How do you grip a protein when the site on offer is the edge of a β-strand lying beside a helix? The strand presents backbone groups that need hydrogen-bond partners, while the helix mixes greasy side chains with charged ones. That is the problem posed here by TusA, a sulfurtransferase from Pseudomonadota.

The target sequence is: MGMDMVNVVLDMKGLSCPRPLIGAKRMVDELAAGQVLLLVSDCPGTQDDLFAWAKLTGNQILKTEKMPDGGTGYHIQKGKGHAHNANVTLDIRGAVCPGPIVEAKKLLNGMQTGEVLKLVSDCPGVQSDIGGWASATGMTLLETVESAAGVHEFYIRKG

The starting design, a 65-residue minibinder, is: GFRIEEFGDRYLITFRDRDGDESRVYAEIRDGVITIRFTSADDDVLEELPEILRRLQRLQEERNR

Folding the sequences together gives this model.
């Protein structure tokens, strides 16, 4: 792998923060692990927004460059910091239990067998409950990762 | 909702806001890369980005067989 190929370009020059981050997040959520989004933005706050978001979500900023026709380009790779890739990500930090598992179930019901959901939560109850819930519903808890203090990522395969 | 019009490798995606004003997103599928140029500040248009990408990805797949 000698070169990071860009799969999608999203040009958001002229849009104020936080819109470039919102656009990037929505686009990256549609990518497969390893795929690369080139986000172009001329809003000064974009860099701080993206780096904070990437750190919290396990996505990577591979490269930052000045674009020839204006703005700054950010090469964002869909998450690779874990043993498992996810087909769908649900980031539901701030929600109290049982909300995170309820919403995870809704997404898993719409997914195909073998697909993986990444559930991001900061509610302590999810960690204690998710294993039993997965076993009882025929899903598989593949991995739990603490990505930040009090924030856990659960990788759940639809059985 | 939105409409997509195809012009060779380029696409015009059109939205109509509540005031009746037209918003446009321009896209291109070229050399294996999907490019989307987003010039509207309308949050409703931002919410449609996932579906826009999915439709462009479907079109890309049809071209590649």
């Amino acid at each position: 792998m000698g070169m990071d190929m860009v799969n999608v370009v999203l040009d958001m020059k002229g849009l104020s923060c936080p819109r470039p981050l919102i656009g990037a997040k929505r686009m990256v959520d549609e990518l497969a692990a390893g795929q690369v989004l080139l986000l172009v933005s001329d809003c000064p706050g974009t860099q701080d927004d993206l780096f904070a978001w990437a750190k919290l979500t396990g996505n990577q900023i591979l490269k930052t460059e000045k674009m020839p026709d204006g703005g700054t380009g950010y090469h964002i790779q869909k998450g690779k910091g874990h043993a498992h890739n996810a087909n769908v990500t649900l980031d539901i930090r701030g929600a109290v239990c049982p909300g995170p598992i309820v919403e995870a179930k809704k997404l898993l019901n719409g997914m195909q067998t073998g697909e993986v959901l990444k559930l991001v939560s900061d509610c302590p109850g999810v960690q204690s409950d998710i294993g039993g819930w997965a076993s009882a519903t025929g899903m598989t808890l593949l991995e739990t990762v603490e990505s930040a203090a009090g924030v856990h990522e659960f990788y759940i395969r639809k059985g | 909702g939105f409409r997509i019009e195809e012009f060779g490798d380029r696409y015009l995606i059109t939205f109509r806001d509540r005031d009746g004003d037209e918003s446009r997103v321009y896209a291109e599928i070229r050399d294996g890369v999907i490019t989307i140029r987003f010039t509207s500040a309308d949050d409703d248009v931002l919410e449609e980005l996932p579906e826009i990408l999915r439709r462009l990805q479907r079109l890309q797949e049809e071209r590649n067989r």

The binder lays its fourth strand along target residues N7 to D11 and rests its helix against the target's helix, from R19 to E30. All structures here are models, and every verdict on binding is a prediction drawn from them, not a measurement. Each variant makes one replacement in the current lead, initially the starting design, and is compared with that lead.

What does I36L do in the binder's fourth strand? It is predicted to be neutral, so the lead stays. Leucine keeps isoleucine's backbone hydrogen bonds to target V9 and D11 and its packing against L10, and also reaches M27. Either hydrophobic isomer seems to suit this spot.

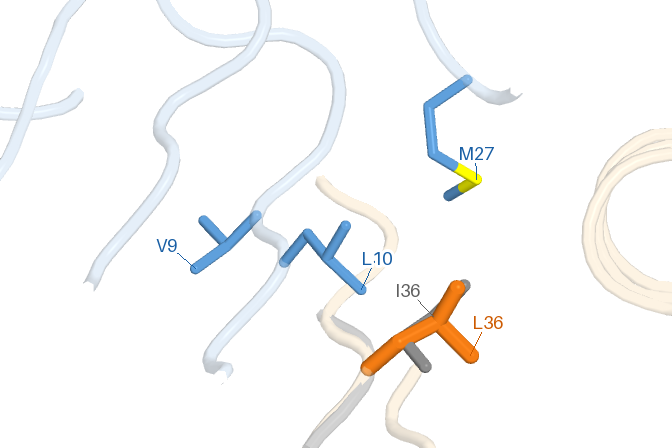
I36L near target V9, L10 and M27, with the old side chain in gray, the new one in orange and target residues in blue. Dashes in these pictures mark polar contacts in a single prediction; some don't hold up in repeat predictions, and the text doesn't count them.

How does I34Q fare, earlier in the same strand? Predicted affinity falls sharply. Both residues make the same backbone hydrogen bonds to target N7 and V9, so the contacts do not explain the drop. Isoleucine branches at its β-carbon, which favors strand geometry, and glutamine may hold that shape less well.

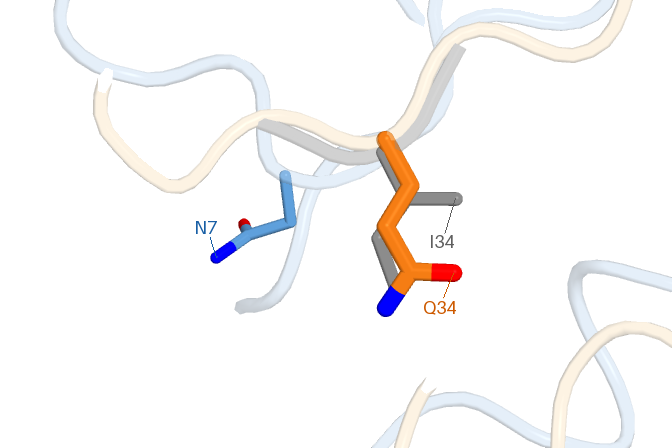
I34Q with target N7.

What about L53V, in the binder's helix? This variant underperforms in silico. Leucine nestles against target V8, M27 and E30, whereas the shorter valine reaches only M27. Binder L49 picks up a contact with target G23, but that apparently does not make up for the poorer fit.

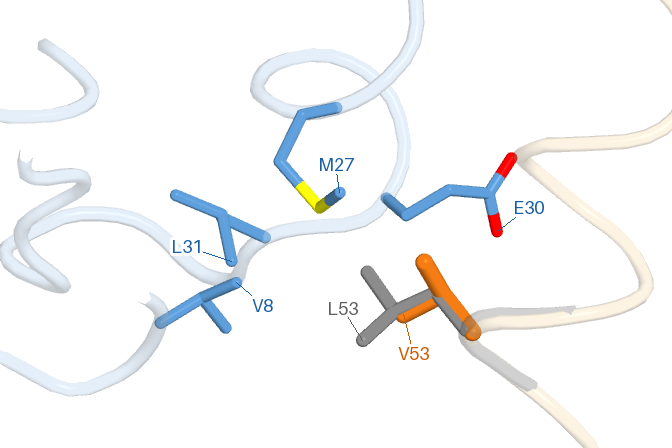
L53V among target V8, M27, E30 and L31.

Back on the strand, what comes of I34L? It scores far below the current lead, although the backbone bonds to target N7 and V9 again survive. Leucine is about as large and oily as isoleucine, so hydrophobicity alone is not enough. Like glutamine, it lacks the β-branch, which points toward shape as the requirement.

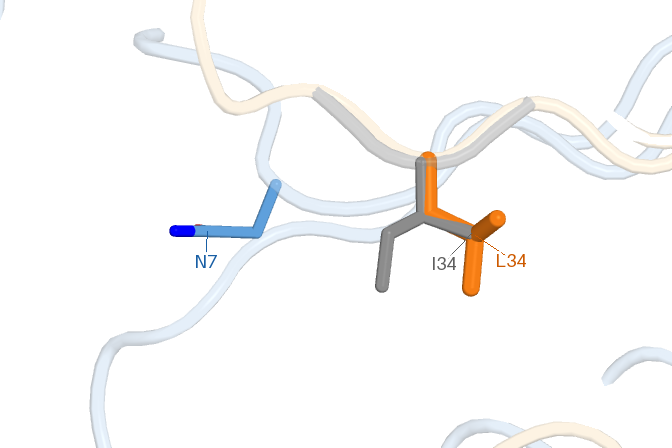
I34L with target N7.

What happens with A41M, in the loop between the binder's strand and helix? Predicted affinity is essentially unchanged, and alanine stays. Alanine sits against target R19 and hydrogen-bonds to it through the backbone. Methionine loses that bond and only grazes L15 and R19, so its extra length buys no close packing.

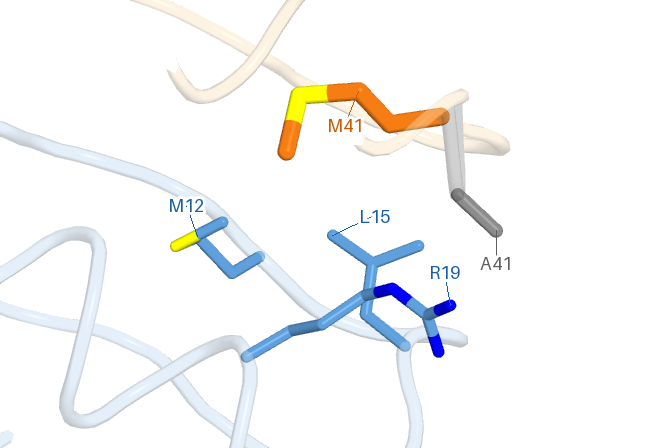
A41M near target M12, L15 and R19.

How does the binder's helix respond to R54Q? The variant scores level with the lead and is not kept. Arginine lies against target E30 and forms a salt bridge with it. Glutamine keeps the packing and offers a hydrogen bond instead, while binder I36 gains contact with target M27. A neutral polar partner appears adequate for E30.

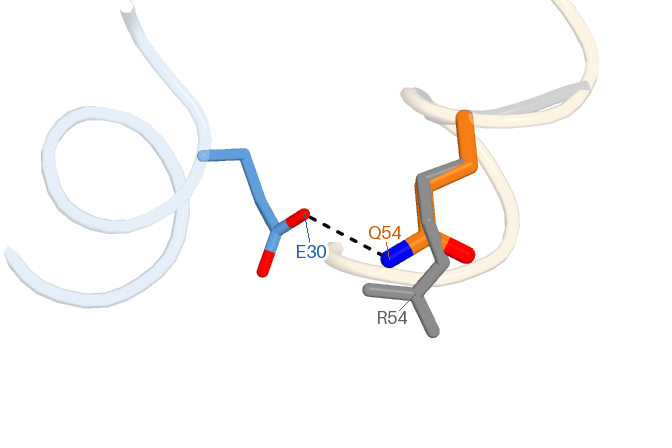
R54Q with target E30.

And R37T, on the binder's strand? This replacement is predicted to be neutral, leaving the lead as it is. Threonine rests against target D11 as arginine does. Elsewhere, binder I36 and L49 gain contacts with target M27 and G23, respectively, to no clear benefit. In this design, a long, positive side chain seems optional here.

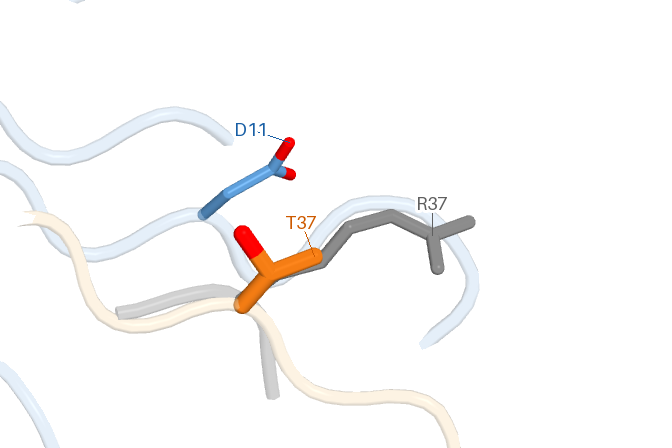
R37T with target D11.

What is the effect of F38V, one position along? The variant is predicted to bind more tightly and becomes the current lead. Valine keeps phenylalanine's backbone bond to target D11 and its packing against M12 and L15, while binder L49 loses touch with target M27. No new contact accounts for the gain. A compact, β-branched residue may simply fit this end of the strand better than a bulky ring.

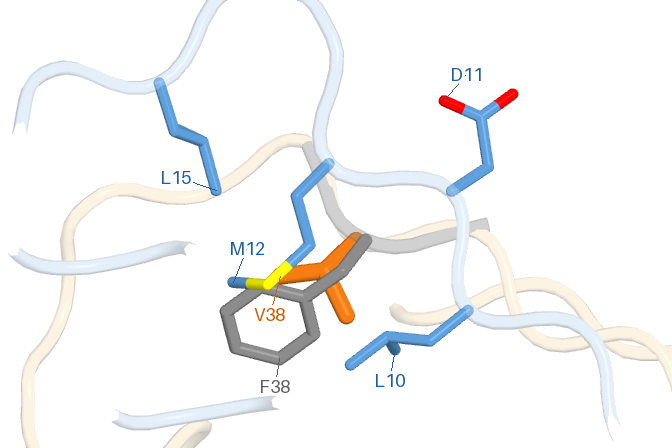
F38V among target L10, D11, M12 and L15.

With V38 in place, how does D43V in the binder's helix compare? It is predicted to be deleterious. Aspartate forms a salt bridge with target R19, whereas valine makes no lasting contact with the target. Leaving that arginine without its negative partner is the likely cost.

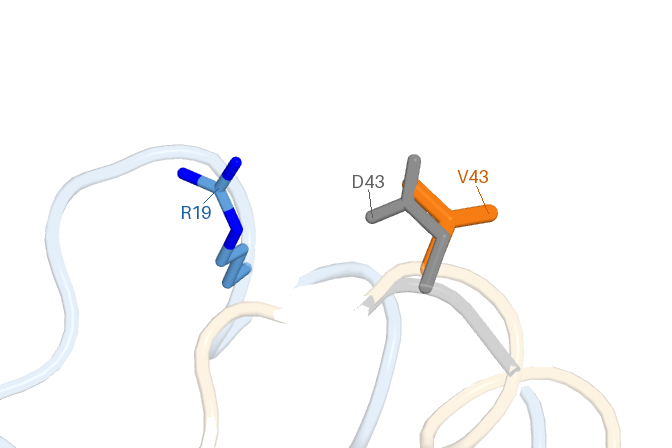
D43V with target R19.

Where does T35V, on the binder's strand, land? It scores about the same as the lead, so threonine remains. The two side chains have nearly the same shape, and both lean on target V9. Trading a hydroxyl for a methyl group adds no new partner.

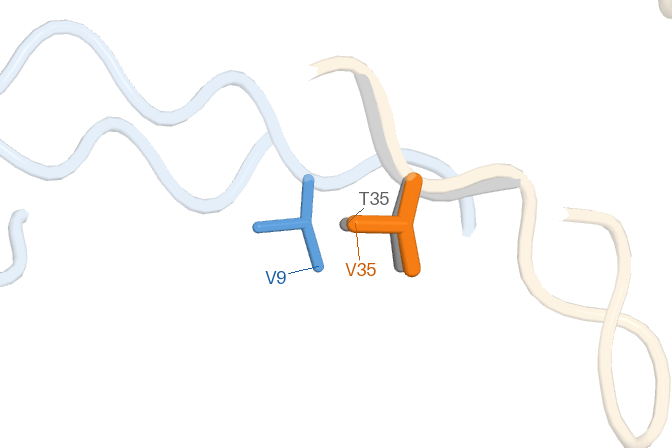
T35V with target V9.

What does L53Y do in the binder's helix? Predicted affinity falls. Tyrosine retains leucine's contacts with target V8, M27 and E30 and adds L31, while binder I34 and L49 newly touch target V8 and L10, respectively. More contact is therefore no guarantee of a better result. The ring may crowd the space or bring its hydroxyl into oily surroundings. Together with the valine result, this suggests that leucine is a close fit.

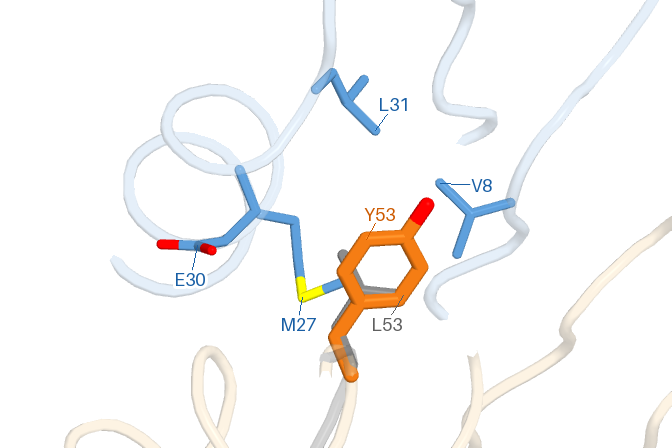
L53Y among target V8, M27, E30 and L31.

How does R37K compare on the binder's strand? It makes no appreciable difference in silico, and arginine stays. In the current lead, R37 both lies against target D11 and forms a salt bridge with it, while lysine keeps only the packing. That bridge seems to contribute little, consistent with the tolerance for threonine here.

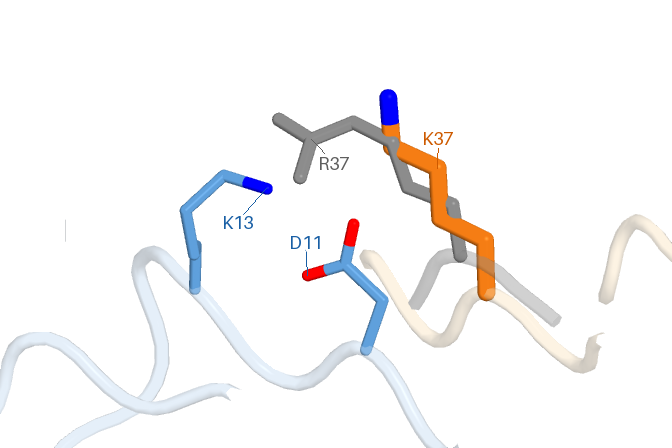
R37K near target D11 and K13.

What follows from T35F, in the same strand? It outperforms the current lead in silico and takes its place. Threonine touches only target V9, but phenylalanine also reaches M3. Binder R37 now packs against target K13 and hydrogen-bonds to the backbone of D11 and K13. Covering more hydrophobic surface plausibly helps, though its share cannot be separated from the change in R37's contacts.

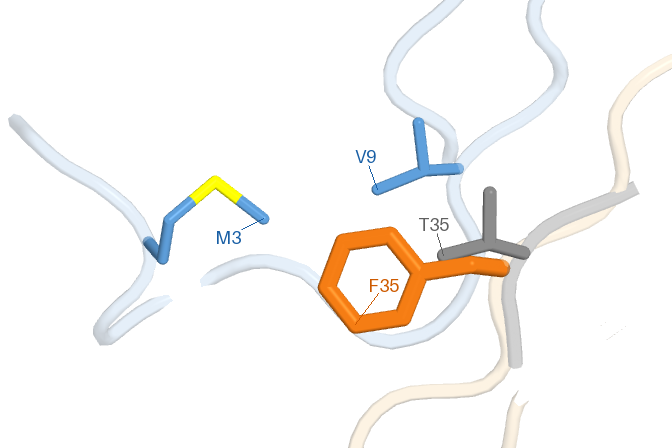
T35F with target M3 and V9.

Starting from that design, what does F35I do? The variant is predicted to bind more weakly, so phenylalanine stays. Isoleucine keeps target V9 but loses M3, and binder R37 gives up its new backbone bonds and its packing against K13. Threonine, valine and isoleucine all fall short of M3, suggesting that reach matters more than β-branching at this position.

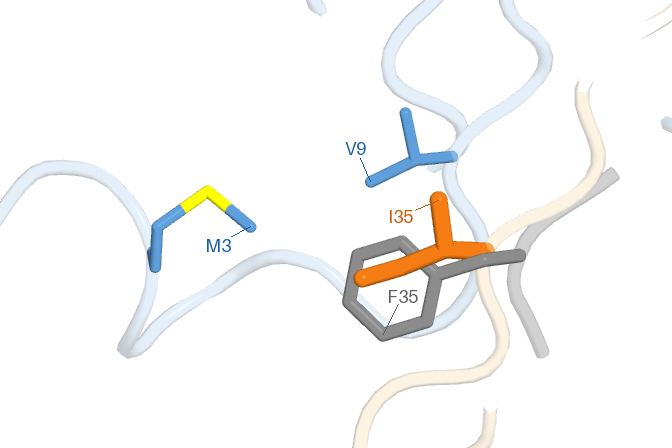
F35I with target M3 and V9.

What about I34D, next door on the binder's strand? It scores below the current lead. The backbone bonds to target N7 and V9 persist, but binder V33, I36 and R37 lose their packing against target V6, M27 and K13, respectively. Aspartate is a poor strand former and may unsettle its neighbors. Like glutamine and leucine, it lacks isoleucine's β-branch.

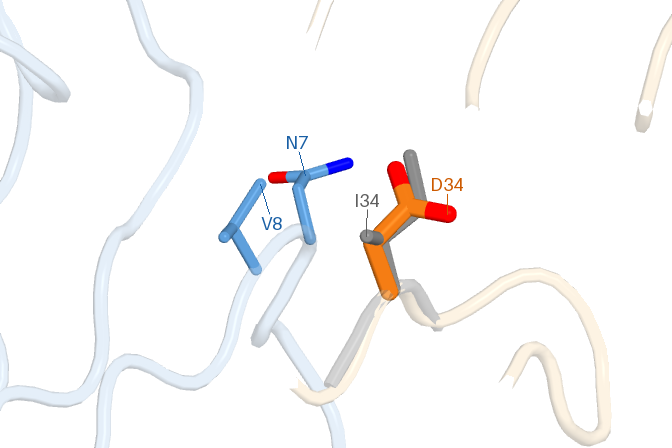
I34D near target N7 and V8.

How does E47F fare in the binder's helix? Predicted affinity holds steady, and glutamate is retained. Glutamate forms a salt bridge with target R26, which phenylalanine only brushes. This charge pair appears dispensable, unlike the one between binder D43 and target R19.

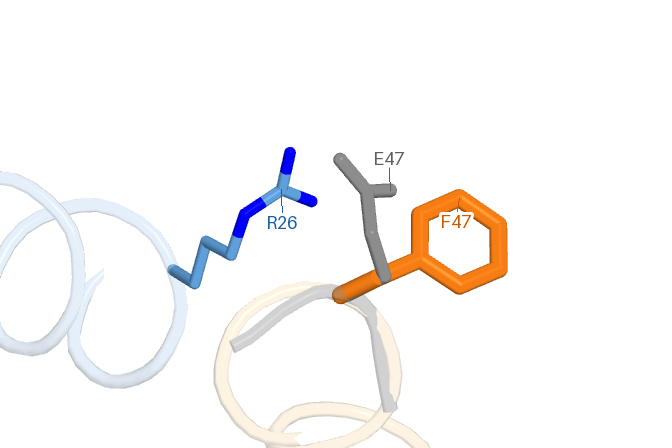
E47F with target R26.

The best design overall carries F38V and T35F. It scores far above the starting design, and its interface is predicted with confidence.

Its sequence is: GFRIEEFGDRYLITFRDRDGDESRVYAEIRDGVIFIRVTSADDDVLEELPEILRRLQRLQEERNR

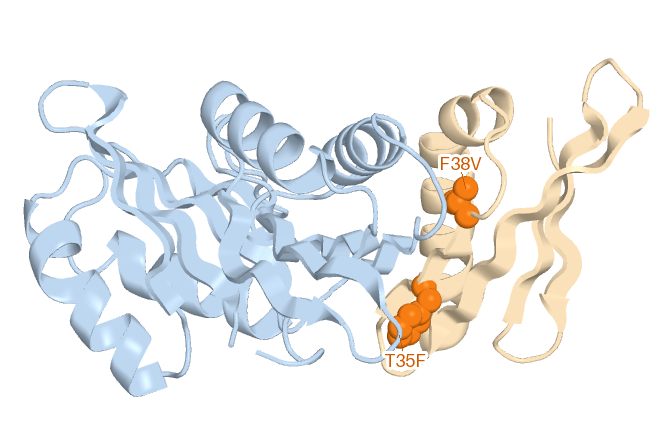
The final complex, with the target in pale blue, the binder in pale orange and the side chains changed by T35F and F38V as orange spheres.

So what does TusA want from a binder? The predictions favor a strand whose residues 34, 36 and 38 pair with the target backbone at N7, V9 and D11. Binder position 34 does best with isoleucine, probably for its shape, and 36 accepts isoleucine or leucine against target L10 and M27. They also favor an aromatic ring at 35 that spans target M3 and V9, and a compact valine at 38 beside M12 and L15.

In the binder's helix, the models prefer aspartate at 43 to meet target R19, and leucine at 53 to fit among V8, M27 and E30. Binder L46, L49 and P50 also pack against the target's helix, but go untested. Positions 37, 41, 47 and 54 tolerate the replacements tried, even when a salt bridge is lost.

The changes that the predictions argue against are glutamine, leucine or aspartate at 34, a small branched residue in place of the ring at 35, a return to phenylalanine at 38, valine in place of the charge at 43, and either shrinking 53 to valine or enlarging it to tyrosine.